# Side-chain replacements in a minibinder against an ASPIC/UnbV domain-containing protein

The target was an ASPIC/UnbV domain-containing protein from Deinococci.

Target sequence: MKPQVYRWLSVGQSYRYGPKLGKGDDARRGTTCTVLTVPRAGSKPANVLVQWPDGHTAVVPSGVLRAP

Starting binder sequence: SEEEEAELRRLKAEIRALLRALRGSLSARVRRKLARVARRATSVQVAIYVVEMAQAFERVMQGDPSVTYVGGSPEDILDDDLDLVLASIAASQ

Here is the predicted structure of the unmutated complex.
Amino acid sequence: MKPQVYRWLSVGQSYRYGPKLGKGDDARRGTTCTVLTVPRAGSKPANVLVQWPDGHTAVVPSGVLRAP
Amino acid sequence: SEEEEAELRRLKAEIRALLRALRGSLSARVRRKLARVARRATSVQVAIYVVEMAQAFERVMQGDPSVTYVGGSPEDILDDDLDLVLASIAASQ
């Protein structure tokens, strides 16, 4: 099965959730989540599905995910 | 491969089932985009993405507090994601 990669994001890998203050879920800023699914390449930045260790799931803009 | 084709068929069936489940929750425009993905998707990765994003939408509409959307209304976000998916499908054909 081909690796599921979108820009710098790989499905199954963990990233730091870092939106600007007030632009996302402030309580989870700076915490680590895992990418569950990504689209194929496109001209417009995509939303992706992520999950935290407590099981919480969110649809977030791909651009708020940082290297850990 | 034959395995990938079978998986794609299964995922497209799942997209169609989600389309039926979401009939009362989505505008006609967004429903038509989901139907178009079910007809036109040729890759397992694209189909998985659509299934998972539509399932997240379904969970939010059912009141599941463990799933959230960040940065906009769930339907507007799904609509935008489906436009990106359809453009990706068109580019691959």

All structures and binding outcomes were computed from models of the complex, not measured.

## Trial 1

The starting binder received Gln45→Trp in helix 3, with Val67→Tyr and Val70→Leu in its strand. Gln45 had contacted target Gln4 and Arg40 and hydrogen-bonded to the backbone of target Pro39. Val67 had grazed target His56 and Thr57, while Val70 had rested against target Gly24 and Val60 and paired its backbone with target Val59.

Computed binding fell sharply, and the starting design remained the parent. The variant could not be placed reliably, so crowding by the larger side chains was only a possible cause.

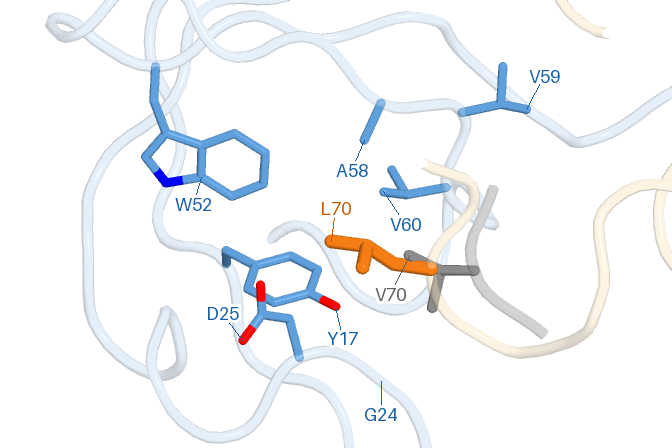
Binder Val70→Leu, with the old side chain in gray, the new one in orange and target residues, including Gly24, Val59 and Val60, in blue. In every panel, a dashed line is a polar contact in that particular model; only those that persist from model to model count as bonds in the text.

## Trial 2

Val46→Asp changed a residue in binder helix 3 that had lain against target Arg40.

The replacement was predicted to strengthen binding greatly, and the variant became the parent. Asp46 formed a salt bridge with target Arg40 and a hydrogen bond to its backbone. Binder Gln45 gained contacts with target Val38 and Pro39, and binder Met53 with target Val48. A carboxylate probably suited the positively charged arginine better than valine had, helping to seat the helix.

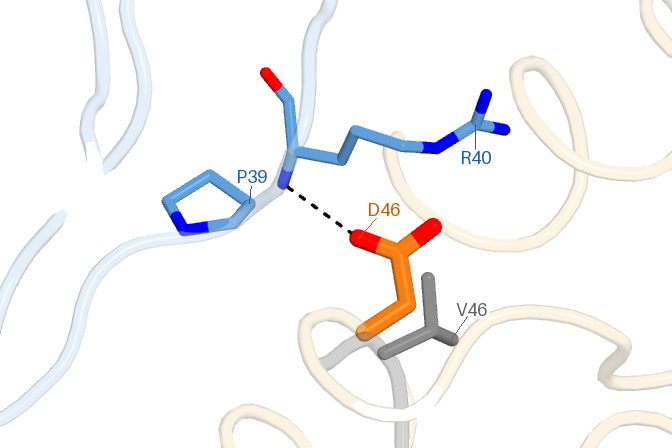
Binder Val46→Asp beside target Pro39 and Arg40.

## Trial 3

Arg59→Glu in binder helix 3 accompanied Val67→Arg and Thr68→Met in the strand. Arg59 and Val67 had made only glancing contact around target Thr57. Thr68 had packed against and hydrogen-bonded to target His56, while its backbone paired with target Thr57 and Val59.

This variant badly underperformed the parent in silico and had no dependable binding geometry. Losing threonine, which favors strands and offers a hydroxyl, may have disturbed the pairing, although its effect was not isolated.

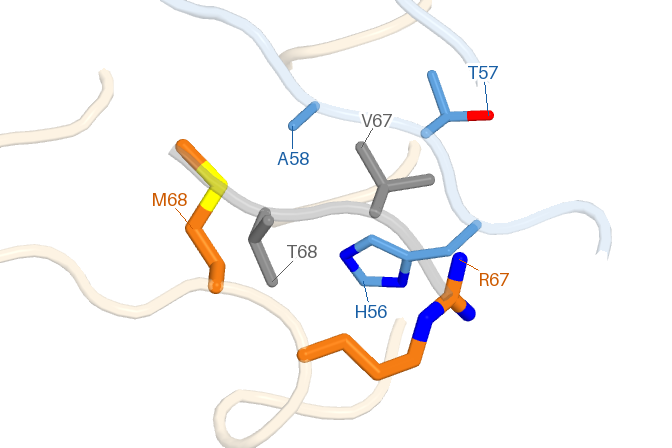
Binder Thr68→Met and Val67→Arg, overlaid on the parent's pose, near target His56, Thr57 and Ala58.

## Trial 4

The binder received Gln45→Gly, Asp46→Thr and, in helix 4, Asp80→Leu. Gln45 had hydrogen-bonded to the target backbone at Val5, Val38 and Pro39. Asp46 and Asp80 had formed salt bridges with target Arg40 and Lys44, respectively.

The result was expected to be a much weaker binder. None of the new residues kept a steady contact, the binder shifted, and its Val70 lost backbone pairing with target Val59. Removing several polar anchors together probably accounted for the movement.

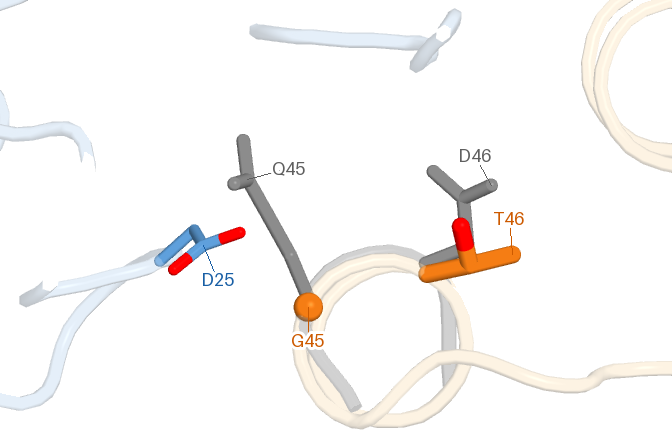
Binder Gln45→Gly and Asp46→Thr, with the parent overlaid on the variant's pose and target Asp25 shown.

## Trial 5

Gln45→Ile was made alone. Besides its hydrogen bonds to the target backbone, this binder glutamine had packed against target Gln4, Pro39 and Arg40.

Computed binding went down. Ile45 touched target Pro3 and Arg40, but its side chain could not form hydrogen bonds, and binder Asp46 lost its bond to the target Arg40 backbone. New contacts, including a salt bridge from binder Glu52 to target Lys2, apparently did not compensate.

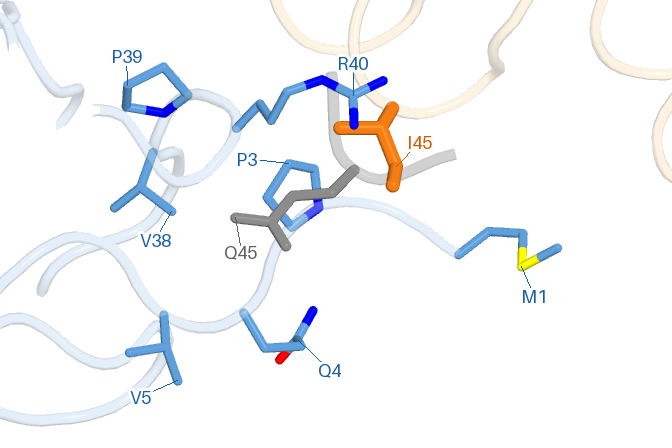
Binder Gln45→Ile among target Pro3, Gln4, Val5, Val38, Pro39 and Arg40.

## Trial 6

Gln45→Lys was combined with Ile77→Thr and Ser88→Glu in binder helix 4. Gln45 had engaged the target backbone, Ile77 had leaned on target Asn47, and Ser88 had hydrogen-bonded to target Arg40.

Together they were predicted to weaken binding substantially. Lys45 contacted only target Pro3, and Thr77 scarcely reached the target. Glu88 gained a salt bridge with target Arg40, but this was seemingly outweighed by the lost packing and hydrogen bonds.

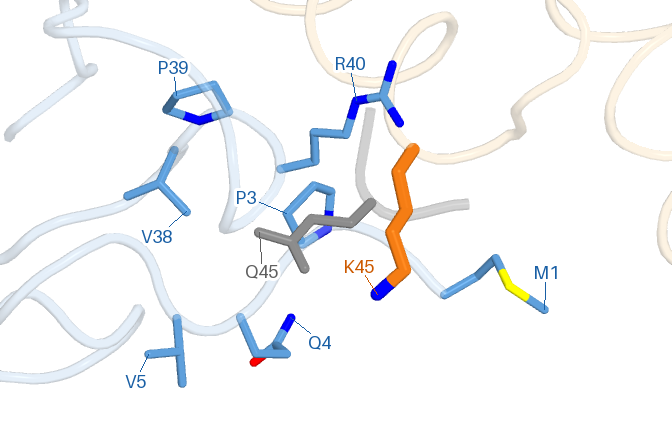
Binder Gln45→Lys near target Pro3, Gln4, Pro39 and Arg40.

## Trial 7

Gln45→His put an imidazole ring in place of the binder amide that had reached the backbone of target Val5, Val38 and Pro39.

In silico, the variant underperformed the parent by a wide margin. His45 hydrogen-bonded instead to the backbone of target Met1 and lay against target Lys2, Pro3 and Arg40. Binder Asp46, Tyr49 and Met53 also gave up contacts. Hydrogen-bonding ability alone thus appeared insufficient without glutamine's geometry.

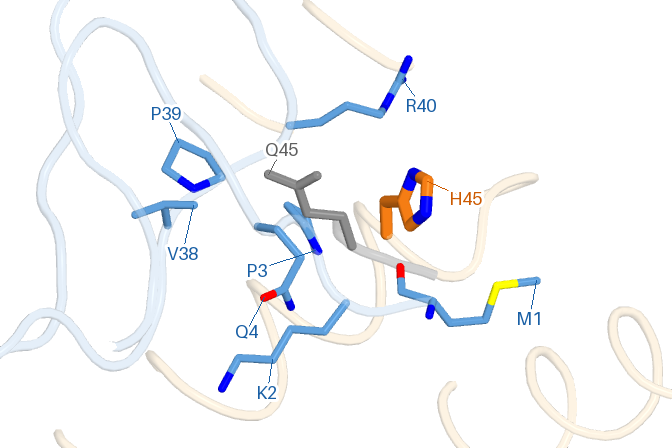
Binder Gln45→His with target Met1, Lys2, Pro3 and Arg40.

## Trial 8

The binder replacements were Val67→Gln, Tyr69→Leu and Ser88→Asp. In the strand, Val67 had brushed target His56 and Thr57, and Tyr69 had rested on target Val59. Ser88 had hydrogen-bonded to target Arg40.

Computed binding dropped steeply, and no credible arrangement of the complex emerged. Loss of the aromatic ring may have mattered, but there were no reliable contacts from which to assign a cause.

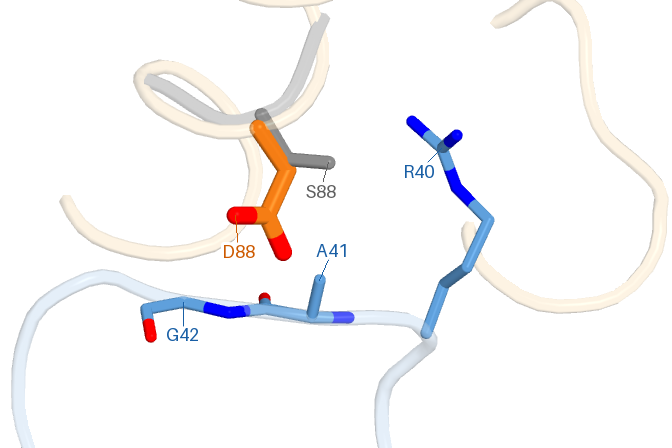
Binder Ser88→Asp, overlaid on the parent's pose, beside target Arg40, Ala41 and Gly42.

## Trial 9

Tyr49→Asn in binder helix 3 was joined by Tyr69→Leu and Ser88→Gln. Tyr49 had covered target Thr37, Val38 and Pro39 and hydrogen-bonded to the backbone of target Asn47. Tyr69 and Ser88 had contacted target Val59 and Arg40, respectively.

This design was expected to be a far weaker binder, and its position on the target was uncertain. Asparagine was probably too short to do the work of Tyr49, although Tyr69→Leu, shared with trial 8, could also have been responsible.

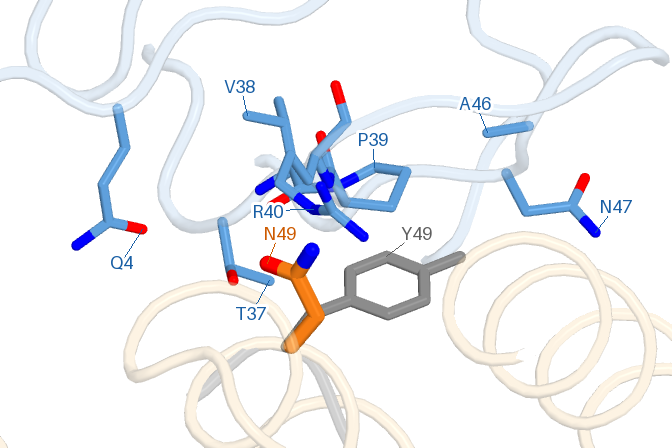
Binder Tyr49→Asn, overlaid on the parent's pose, with target Thr37, Val38, Pro39 and Asn47.

## Trial 10

Asp46→Trp and Tyr49→Val were made with Leu84→Tyr in binder helix 4. Asp46 had paired with target Arg40, Tyr49 had spanned target Thr37 to Pro39, and Leu84 had nestled among target Pro39, Gly42, Lys44 and Ala46.

The combination was predicted to weaken binding severely and gave no trustworthy complex. A lost salt bridge, reduced aromatic packing at position 49 and added bulk against the target loop were all plausible contributors.

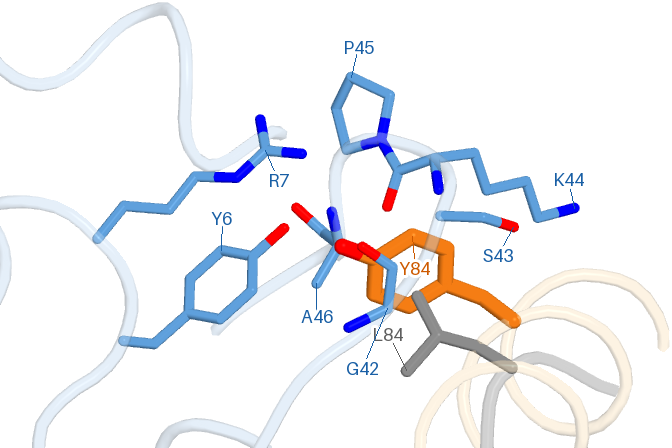
Binder Leu84→Tyr, overlaid on the parent's pose, near target Gly42, Lys44, Pro45 and Ala46.

## Trial 11

Gln45→Asn kept the binder amide that had bonded to the target backbone, on a side chain one methylene shorter.

Computed binding went down markedly. Asn45 touched target Pro3 and Arg40 but made none of glutamine's hydrogen bonds, and binder Asp46, Tyr49 and Met53 lost the same contacts as in trial 7. Taken with the isoleucine and histidine variants, this suggested that the site required both an amide and enough reach to deliver it.

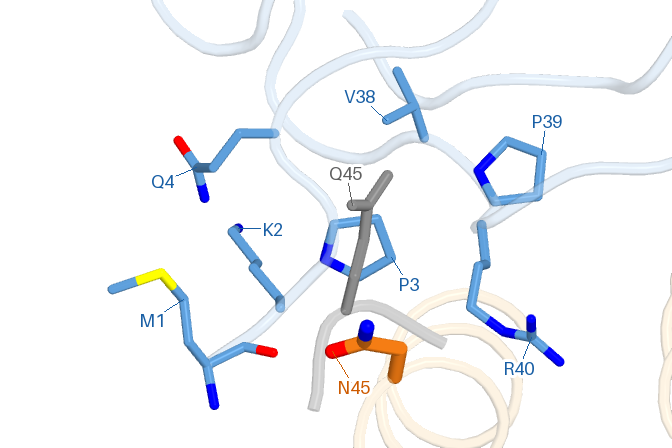
Binder Gln45→Asn among target Pro3, Gln4, Val38, Pro39 and Arg40.

## Trial 12

The binder received Asp46→Pro, Pro65→Arg and Leu84→Met. Asp46 had held target Arg40, the loop residue Pro65 had skimmed target His56, and Leu84 had sat against the target loop between Pro39 and Ala46.

The variant greatly underperformed in silico. The binder moved, none of the new residues held a consistent contact, and its Gln45 lost hydrogen bonds to target Val5 and Val38. Proline removed the charge at position 46 and may have perturbed the helix, but its share of the effect was unresolved.

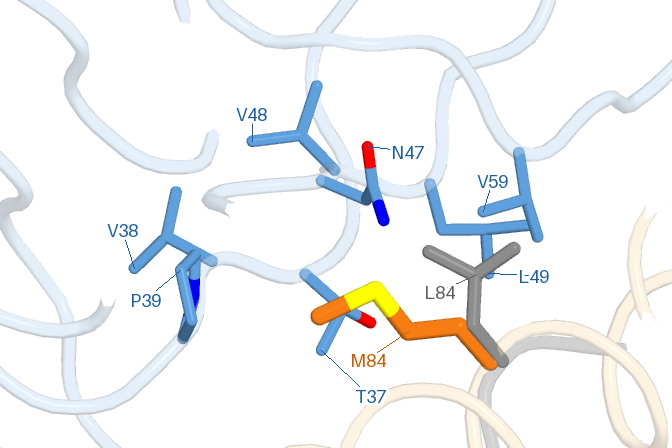
Binder Leu84→Met, with the parent overlaid on the variant's pose, showing target Thr37, Pro39, Asn47 and Val59.

## Trial 13

Ile48→Arg and Glu52→Leu in binder helix 3 were combined with Leu84→Ile. Ile48 had hardly reached target Gln4 and Thr37, Glu52 had rested on target Thr37, and Leu84 had contacted target Pro39, Gly42, Lys44 and Ala46.

Computed binding went up, and this variant became the parent. Arg48 hydrogen-bonded to target Gln4 and the backbone of target Leu36, Leu52 packed against target Thr37 and Leu49, and Ile84 retained target Lys44 and Ala46. Binder Asp81 gained a bond to the target Asn47 backbone, while binder Asp80 lost its salt bridge. Arginine's polar reach and leucine's nonpolar fit may both have helped, but no replacement was tested alone.

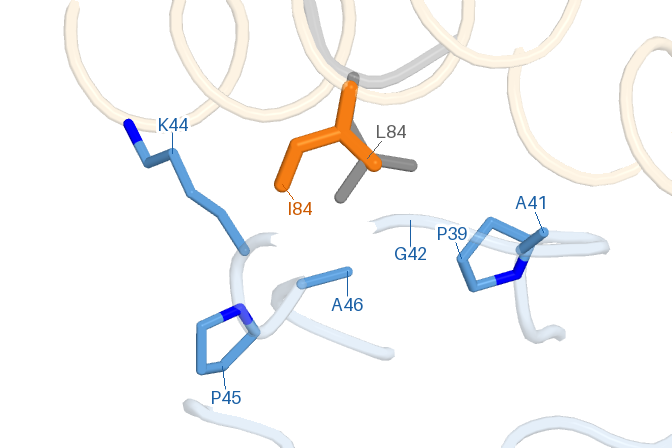
Binder Leu84→Ile beside target Pro39, Gly42, Lys44 and Ala46.

## Trial 14

Val67→Phe enlarged a binder strand residue that had only lightly touched target His56 and Thr57.

Computed binding was essentially unchanged, and the parent was kept. Phe67 packed against target Thr57, but this contact was probably too peripheral to contribute much.

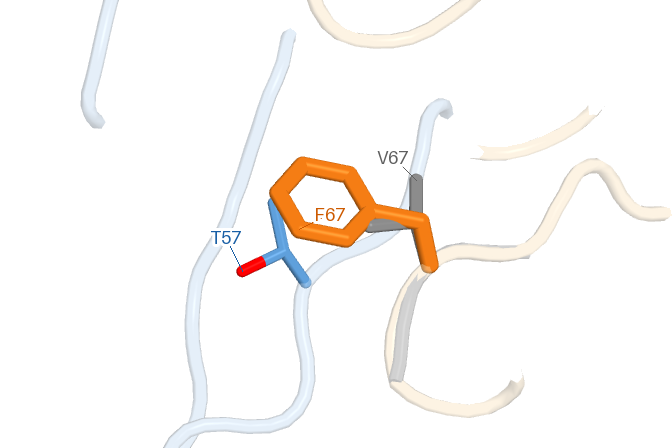
Binder Val67→Phe next to target Thr57.

## Trial 15

Glu4→Arg in binder helix 1 accompanied Ile77→Pro and Ile84→Met in helix 4. Glu4 had grazed target Lys2, Ile77 had contacted target Asn47, and Ile84 had lain against target Lys44 and Ala46.

These replacements were predicted to weaken binding greatly. Arg4 and Pro77 had no persistent target contact, and Met84 touched target Pro39. Binder Gln45 and Asp46 also lost hydrogen bonds to the target backbone. Proline may have distorted helix 4, although the other replacements could not be excluded.

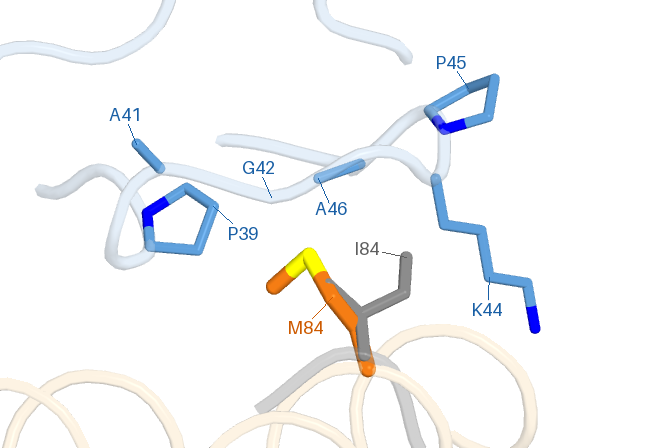
Binder Ile84→Met near target Pro39, Lys44 and Ala46.

## Trial 16

Ala56→Asp altered a residue in binder helix 3 that had made marginal contact with target Leu49 and Val59.

The variant was expected to be a much weaker binder and could not be positioned with confidence. A likely reason was the cost of forcing a larger, charged group against nonpolar side chains, where it would shed water without gaining a partner.

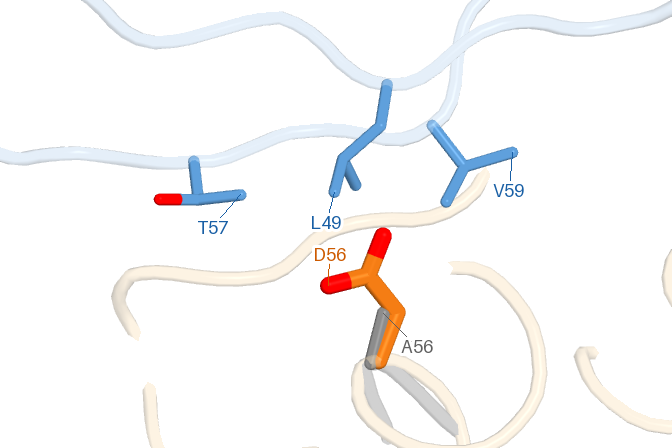
Binder Ala56→Asp, overlaid on the parent's pose, with target Leu49, Thr57 and Val59.

## Trial 17

Glu4→Leu removed a charge from binder helix 1, where the glutamate had only just reached target Lys2.

The variant performed on a par with the parent in silico and was not carried forward. Leu4 made no stable target contact, consistent with a position outside the working interface.

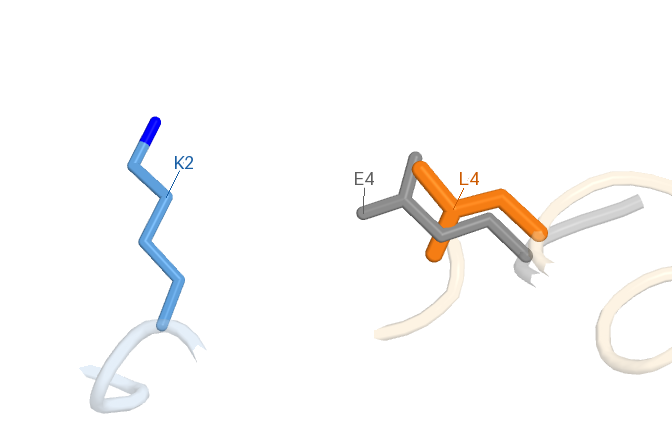
Binder Glu4→Leu with target Lys2.

## Trial 18

Met53→Phe introduced a ring into binder helix 3, where methionine had packed against target Asn47, Val48 and Val59.

Predicted binding stayed about level, so the parent was retained. Phe53 kept those partners and added target Thr37 and Leu49. Binder Tyr49 gained packing against target Asn47 as binder Ile77 lost it. The patch appeared to accept either large nonpolar residue, with no net benefit from the broader contact.

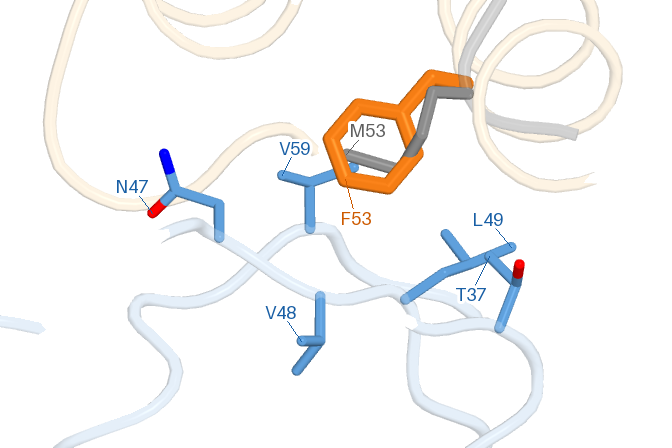
Binder Met53→Phe among target Thr37, Asn47, Val48, Leu49 and Val59.

## Trial 19

Ile84→Thr placed a smaller, more polar residue where the binder had touched target Lys44 and Ala46.

Computed binding showed little change, and the parent stood. Thr84 contacted target Pro39 instead. Binder Ile77 and Asp81 lost contacts with target Asn47, while binder Tyr49 and Met53 gained packing against target Asn47 and Leu49, respectively. These changes may have offset one another.

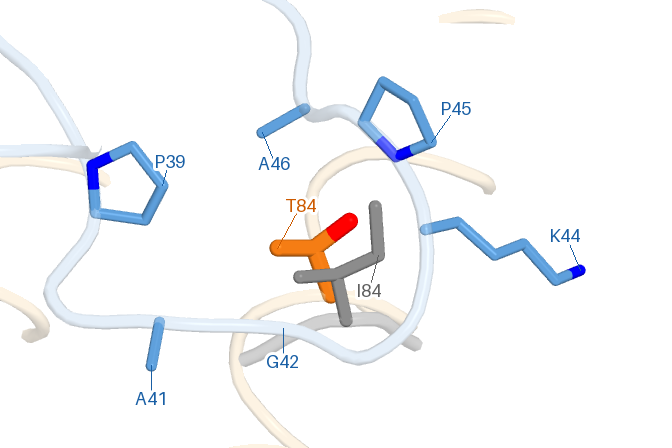
Binder Ile84→Thr beside target Pro39, Lys44 and Ala46.

## Final design and the target's preferences

The highest-ranked design was that of trial 13, carrying Val46→Asp, Ile48→Arg, Glu52→Leu and Leu84→Ile. Its interface was modelled with confidence, and it was expected to be a far stronger binder than the starting design.

Final binder sequence: SEEEEAELRRLKAEIRALLRALRGSLSARVRRKLARVARRATSVQDARYVVLMAQAFERVMQGDPSVTYVGGSPEDILDDDLDIVLASIAASQ

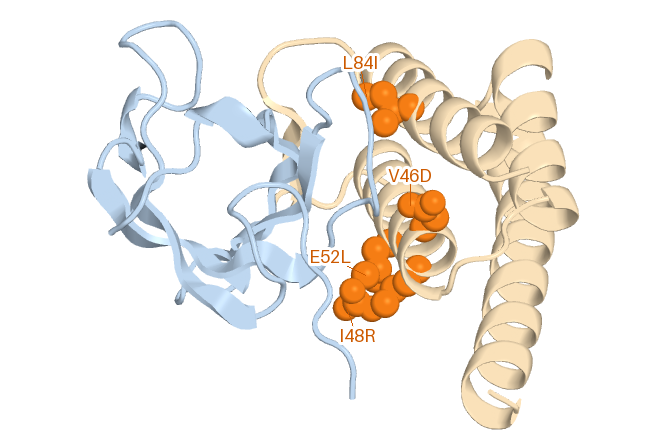
The final complex, with the target in pale blue, the binder in pale orange and side chains that differ from the start as orange spheres.

The predictions favored precise polar anchors on binder helix 3: glutamine at position 45 to reach the target backbone, and aspartate at 46 to pair with target Arg40. Arg48 and Leu52 were favored as a group with Ile84. Binder Tyr49 covered target Thr37 to Pro39, and position 53 accepted methionine or phenylalanine.

Binder Ser66, Thr68 and Val70 paired through their backbones with the target strand at Thr57 and Val59, supported by packing from binder Tyr69. In helix 4, Ile77 and Asp81 met target Asn47, and Ser88 met target Arg40. The models supported keeping these residues and Tyr49, although none was replaced alone. Position 84 tolerated isoleucine or threonine, and the single replacements at positions 4 and 67 made little difference.

The predictions disfavored every tested alternative to binder Gln45, as well as a carboxylate at position 56 facing target Leu49 and Val59, where the small alanine was preferred. They also disfavored the combinations that removed Asp46 or an interface tyrosine, or that put proline into a contacting helix.